# Tuning a minibinder against a Mucilaginibacter YEATS family protein

The target was a YEATS family protein from an unclassified Mucilaginibacter, possibly just one domain of it. The site combined a greasy N-terminal helix with a patch of strands and several loops, some bearing charged side chains.

Target sequence: MKIVSILFLLLLTLPECWGQSQPGHFDNEYKEYSTNRTDYKSWKVFVIGNPQFIKSIKQIDYTLDGTYGQQHIVVINNGDNPFFTMCNKGWGEIYIKIRISYNNGLADTFESYRVDLTSPNKRNVNLICNDR

Starting binder, 86 residues in four helices: MKFKDLSEKEQQRLAEKNVLELLNTPPSERVKVFLEMVRRYKDVDLVEEVMKVYLRMTGHKGFSNAQIREMAREQMKMLEEEEARQ

Here is the predicted structure of the unmutated complex.
Amino acid sequence: MKIVSILFLLLLTLPECWGQSQPGHFDNEYKEYSTNRTDYKSWKVFVIGNPQFIKSIKQIDYTLDGTYGQQHIVVINNGDNPFFTMCNKGWGEIYIKIRISYNNGLADTFESYRVDLTSPNKRNVNLICNDR
Amino acid sequence: MKFKDLSEKEQQRLAEKNVLELLNTPPSERVKVFLEMVRRYKDVDLVEEVMKVYLRMTGHKGFSNAQIREMAREQMKMLEEEEARQ
Repeated sequence: MKIVSILFLLLLTLPECWGQSQPGHFDNEYKEYSTNRTDYKSWKVFVIGNPQFIKSIKQIDYTLDGTYGQQHIVVINNGDNPFFTMCNKGWGEIYIKIRISYNNGLADTFESYRVDLTSPNKRNVNLICNDR
Repeated sequence: MKFKDLSEKEQQRLAEKNVLELLNTPPSERVKVFLEMVRRYKDVDLVEEVMKVYLRMTGHKGFSNAQIREMAREQMKMLEEEEARQ
């Protein structure tokens, strides 16, 4: 059946779908951390947006709240991680404070991101993360 | 080398490189660039991951993981049929 593949090819010709309700500059995926505990998740957060925006980023500082030990994770623009992916684990309500620093000295921007560990469309059983 | 034989870091890097190339391509040329990637690598697992990342990066939602896997499998069948005609 080739109908589904043709649909993807048609989607390649369409403009990006960010015009009406863009969720900001971040998205996430998750999977169950182990087969024994379905509420504890492995997850990753990453940048979404056009390539010019992504290339303008010097680094991203991710700060998890104090419930998770006040983790502060810095991802720099060095070519190895072009979408600034940060992997972590947890359960329940997870909020990330985000600082985006730009090349050329533009002012930093700040966002807050709520990690979605429940929606089926963010679940990825084949989630790929670095081993750290 | 098969995509699944790469480390997770290498898998992420290769998939993201190909998605970034598509995003840097005008929409009118993306089918050509995508099909060139399919012919170059001939790897259903890479194609599936590129499709996943592309759809998420571009905001085209509503596709299950099973649907994306089927899209990748169908694309590989189309490549095989095309090559058999040559």

All structures and binding outcomes here were computational estimates, and none was measured. Each variant was built on, and compared with, the best design so far, called the template.

## 1. Arg56 to Glu

Binder Arg56, in helix 3, lay against target Glu29 and Phe46 and formed a salt bridge with Glu29. The Glu variant was a poorer predicted binder. It could not be placed on the target with confidence, plausibly because the swap turned attraction to Glu29 into repulsion.

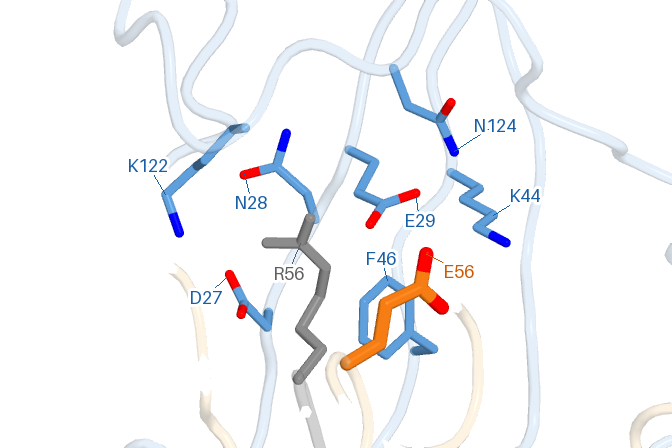
Arg56 to Glu, with the old side chain in gray, the new one in orange and target residues, including Asp27, Glu29 and Phe46, in blue. These views use one predicted model apiece and draw its polar contacts as dashes; the text counts only contacts that most of the models share.

## 2. His60 to Arg

His60, in the binder loop after helix 3, touched target Leu11 and Cys17. With Arg there, predicted binding was essentially unchanged, and the template stayed. Arg kept Leu11 and traded Cys17 for a hydrogen bond to the target's Pro15 backbone, while binder Glu74 lost target Met1. The gains and losses may have cancelled.

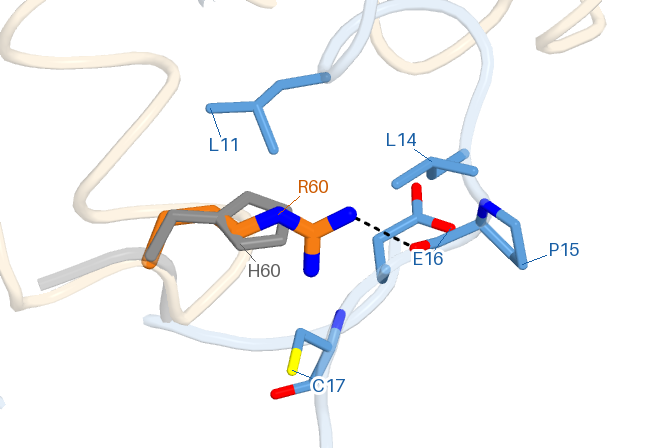
His60 to Arg, beside target Leu11, Pro15 and Cys17.

## 3. Leu20 to Met

Leu20, in binder helix 1, rested on target Phe83. This swap gave a better predicted binder, which became the template. Met reached target Pro82 as well as Phe83. Its longer, more flexible side chain probably covered this nonpolar patch better, outweighing a lost hydrogen bond between binder Asn65 and the target's Arg123 backbone.

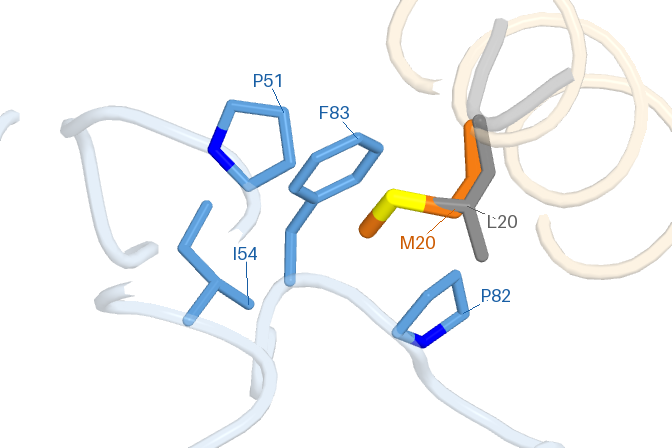
Leu20 to Met, near target Pro82 and Phe83.

## 4. Arg30 to Met and Arg56 to Val

Arg30, in binder helix 2, leaned on target Leu12 and paired with target Glu16. Binder Arg56 paired with target Glu29 and touched Phe46, close to the like charge of Lys44. The double variant was a far poorer predicted binder, with no reliable docked position. Losing both salt bridges was a likely cause, though the blame could not be divided between the swaps.

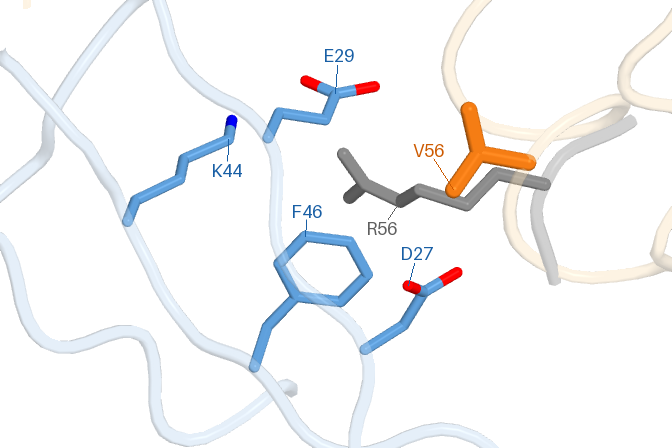
Arg56 to Val, with target Glu29, Lys44 and Phe46.

## 5. Asn24 to Ser

Asn24, in binder helix 1, hydrogen-bonded to target Lys55. Ser made this a far better predicted binder and the new template. The hydrogen bond survived, and binder Met20 now also touched target Pro51 and Lys55. The shorter side chain may have let the helix settle closer, benefiting its neighbor one turn away.

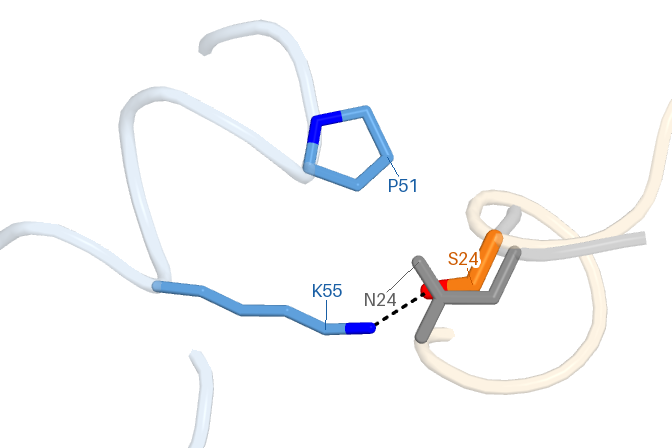
Asn24 to Ser, next to target Pro51 and Lys55.

## 6. Val53 to Leu and Met71 to Phe

Val53, in binder helix 3, only grazed target Phe83, while Met71, in helix 4, sat against target Val4 and Phe8. Together the swaps produced a poorer predicted binder.

Leu53 found no lasting partner, and Phe71 touched target Ser5, Phe8 and Leu9 instead of Val4 and Phe8. Binder Leu23 and Arg56 gained contacts, but Glu8, Met20 and Tyr54 lost theirs with target Ile128, Pro51 and Phe8, respectively. Extra bulk from either swap may have disturbed the fit.

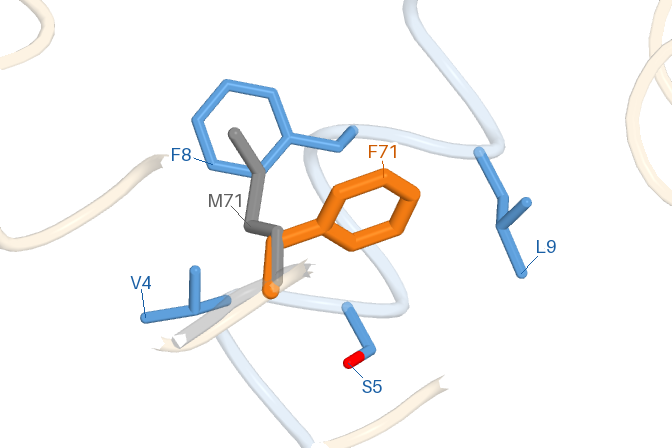
Met71 to Phe, along target Val4, Ser5, Phe8 and Leu9.

## 7. Met51 to Gln and Lys61 to Thr

Met51, in binder helix 3, touched target Phe8, and Lys61, in the following loop, formed a salt bridge with target Asp27. The pair yielded a better predicted binder and was carried forward as the template. Gln51 still lay against Phe8, while Thr61 gave up the salt bridge and merely brushed target Asn121. These contacts did not explain the gain, and neither swap was tried alone.

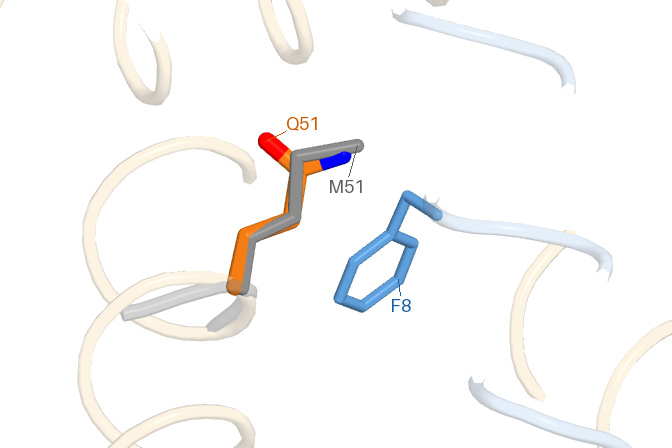
Met51 to Gln, beside target Phe8.

## 8. Phe34 to Ile

Phe34, in binder helix 2, nestled against target Phe8, Leu9 and Leu12. The result was a far poorer predicted binder. Ile kept Phe8 and Leu12 but missed Leu9, and a new hydrogen bond from binder Gln12 to target Asn81 did not compensate. A smaller, branched side chain probably could not cover this helix face as the ring had.

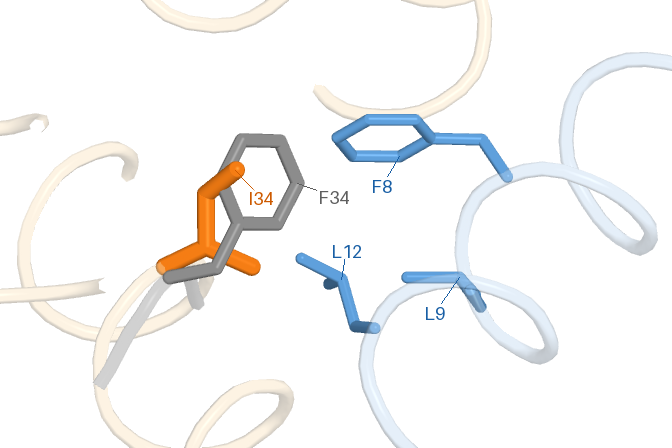
Phe34 to Ile, facing target Phe8, Leu9 and Leu12.

## 9. Arg30 to Leu

Binder Arg30 lay against target Leu12 and formed a salt bridge with target Glu16. Replacing it alone gave a far poorer predicted binder. No dependable pose emerged. Leu could in principle offer nonpolar contact to Leu12 but no charge for Glu16, which suggested that the position needed more than grease.

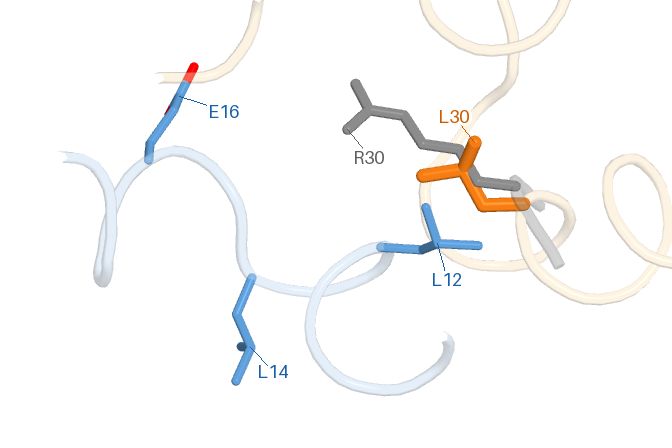
Arg30 to Leu, with target Leu12, Leu14 and Glu16.

## 10. Leu22 to Lys

Leu22, in binder helix 1, made only glancing contact with target Leu12. The Lys variant was a far poorer predicted binder. Lys had no consistent target contact, and binder Met20 lost target Pro51. Such small changes hardly explained the drop; perhaps Leu22 helped hold the binder's own helices together.

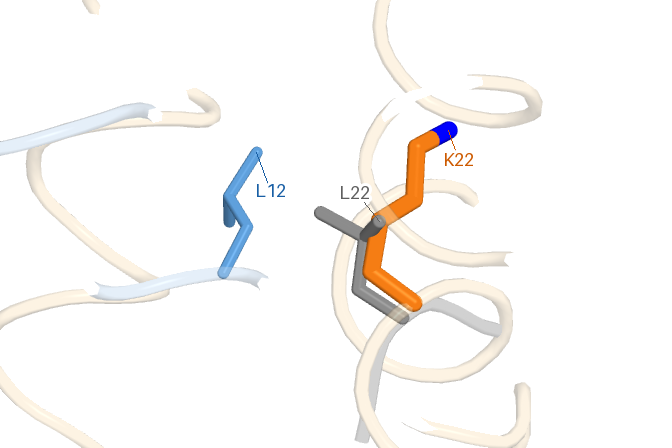
Leu22 to Lys, near target Leu12.

## 11. Arg56 to Tyr

In this template, binder Arg56 formed salt bridges with target Asp27 and Glu29, touched Phe46 and hydrogen-bonded to the Asn121 backbone. Tyr turned the design into a far poorer predicted binder.

The ring lay against target Asp27, Glu29, Phe46 and Ile48, and Tyr hydrogen-bonded to Asp27 and the Asn28 backbone. Binder Glu70 also reached target Val4. Plentiful neutral contacts apparently could not replace a positive charge at this acidic patch, consistent with the Glu variant.

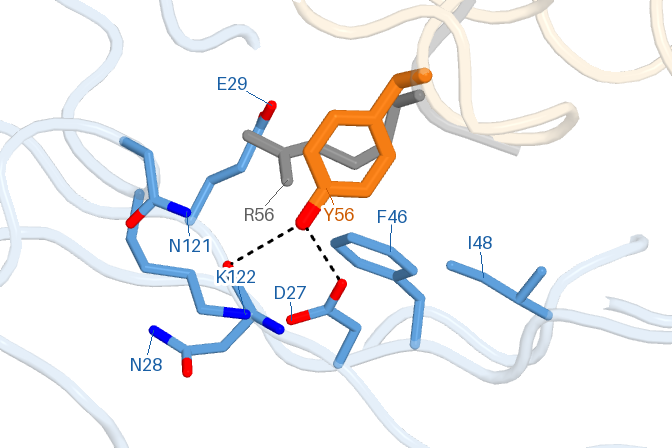
Arg56 to Tyr, among target Asp27, Asn28, Glu29, Phe46 and Ile48.

## 12. Tyr54 to Gly

Tyr54, in binder helix 3, pressed against target Phe8 and Leu12. Removing its side chain left a far poorer predicted binder. Gly made no stable target contact, although binder Arg30 gained hydrogen bonds to the backbone of target Leu12 and Leu14. The swap likely opened a hydrophobic gap, and Gly also tends to destabilize helices.

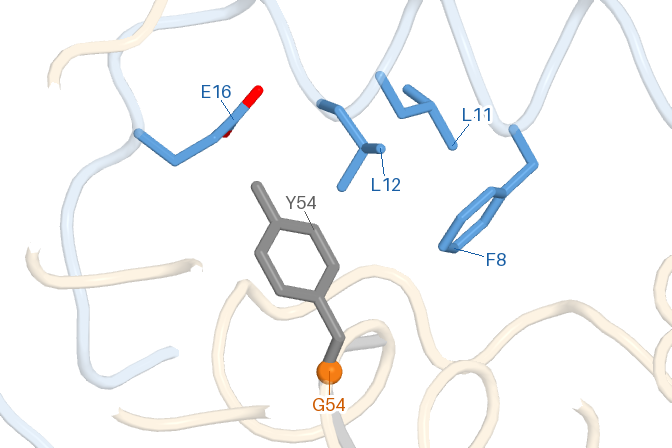
Tyr54 to Gly, opposite target Phe8 and Leu12.

## 13. Glu16 to Leu

The binder's own Glu16, in helix 1, lay across target Pro82 and Phe83 and hydrogen-bonded to Thr85. With Leu, the design was a far poorer predicted binder.

Leu kept the nonpolar contacts but lost the hydrogen bond, and the binder shifted. Its Lys9 moved from target Asn130 to Asp80, Gln12 moved from Thr85 to Pro82, Arg13 stopped resting on Asp80, and Leu23 reached Pro51. The bond to Thr85 may have kept helix 1 in register.

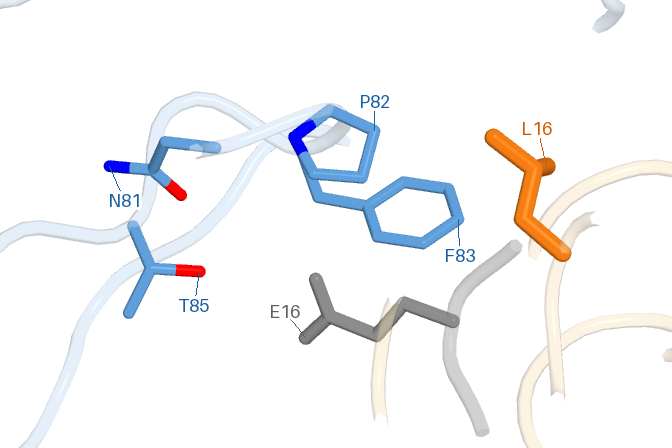
Binder Glu16 to Leu, with target Pro82, Phe83 and Thr85.

## 14. Arg30 to Val and Arg56 to Asn

Binder Arg30 engaged target Leu12 and Glu16, while Arg56 engaged target Asp27, Glu29, Phe46 and Asn121. This combination was a far poorer predicted binder, and its placement was uncertain. Both replacements were short and neutral, so lost salt bridges were again the likely reason, in line with the single swaps at each position.

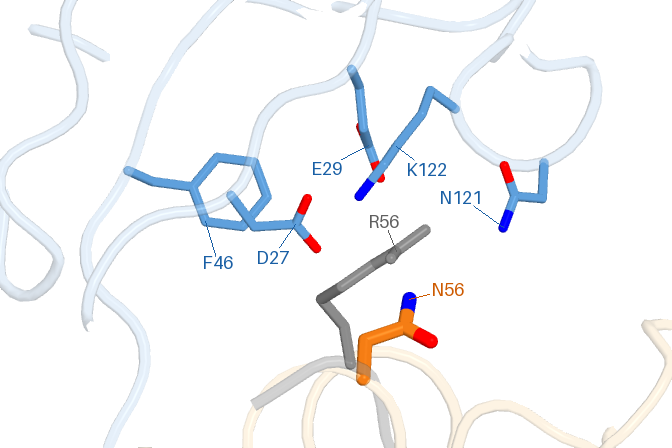
Arg56 to Asn, near target Asp27, Glu29 and Phe46.

## 15. Arg30 to Lys and Leu55 to Lys

Binder Arg30 touched target Leu12 and paired with Glu16, and Leu55, in binder helix 3, rested on target Phe8. A far poorer predicted binder resulted.

Lys30 kept Leu12 but formed no salt bridge despite its charge. The binder's new Lys55 held no regular target contact, and binder Pro27 came away from target Thr13, Leu14 and Pro15. Either the shorter reach at 30 or a charge beside the greasy helix at 55 could have been responsible.

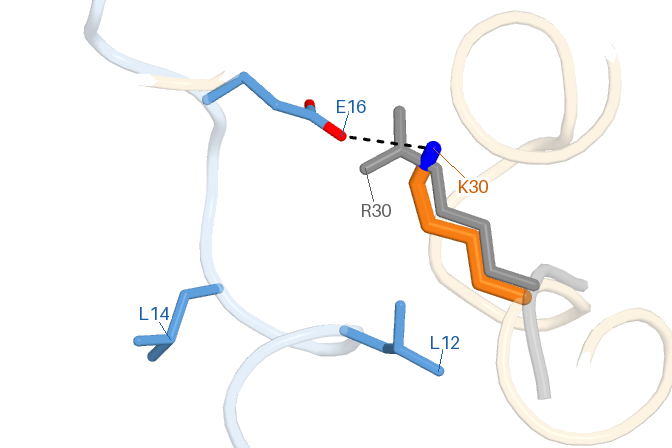
Arg30 to Lys, with target Leu12, Leu14 and Glu16.

## 16. Ser24 to Asn

Binder Ser24 hydrogen-bonded to target Lys55. Restoring the original Asn gave a far poorer predicted binder. This time Asn lay against target Pro51 without the hydrogen bond, and binder Met20 lost Lys55. Since Asn had made that bond in an earlier template, the more consistent explanation was that Ser let Met20 fit more snugly.

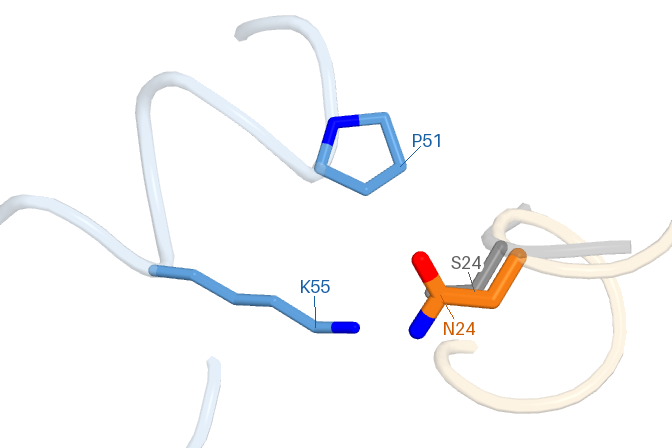
Ser24 to Asn, beside target Pro51 and Lys55.

## The best design and what the target wants

The best design was variant 7, carrying Leu20 to Met, Asn24 to Ser, Met51 to Gln and Lys61 to Thr. It was a far better predicted binder than the start, with a confidently modelled interface.

Final sequence: MKFKDLSEKEQQRLAEKNVMELLSTPPSERVKVFLEMVRRYKDVDLVEEVQKVYLRMTGHTGFSNAQIREMAREQMKMLEEEEARQ

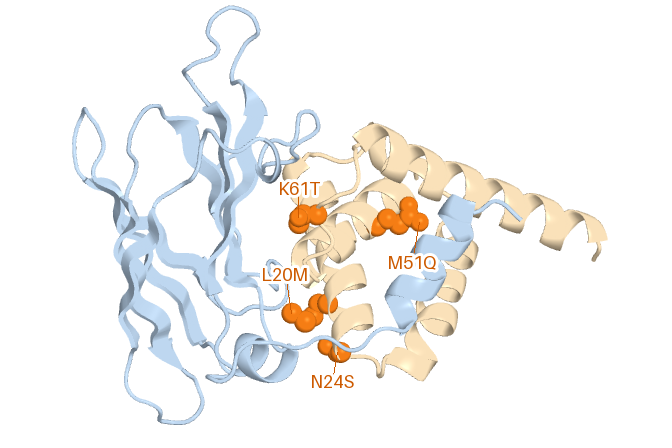
The final complex, with the target in pale blue, the binder in pale orange and side chains differing from the start as orange spheres.

The predictions favored large hydrophobic side chains against the target's N-terminal helix, especially binder Phe34 and Tyr54 at target Phe8 and Leu12. They also favored Arg at binder 30, facing target Glu16, and at 56, facing target Asp27 and Glu29.

Along helix 1, they favored flexible Met at 20 over target Pro51, Pro82 and Phe83, small polar Ser at 24 by target Lys55, and Glu at 16 to hydrogen-bond with target Thr85. Position 60 accepted His or Arg, and Gln51 and Thr61 were supported only as a pair.

The predictions argued against neutralizing either key Arg, putting an acid at 56, shrinking the aromatics at 34 and 54, making 16 nonpolar, or placing Lys at 22. Added bulk at 53 and 71, and Lys at 55, were disfavored only in combinations, so their individual effects remained unknown.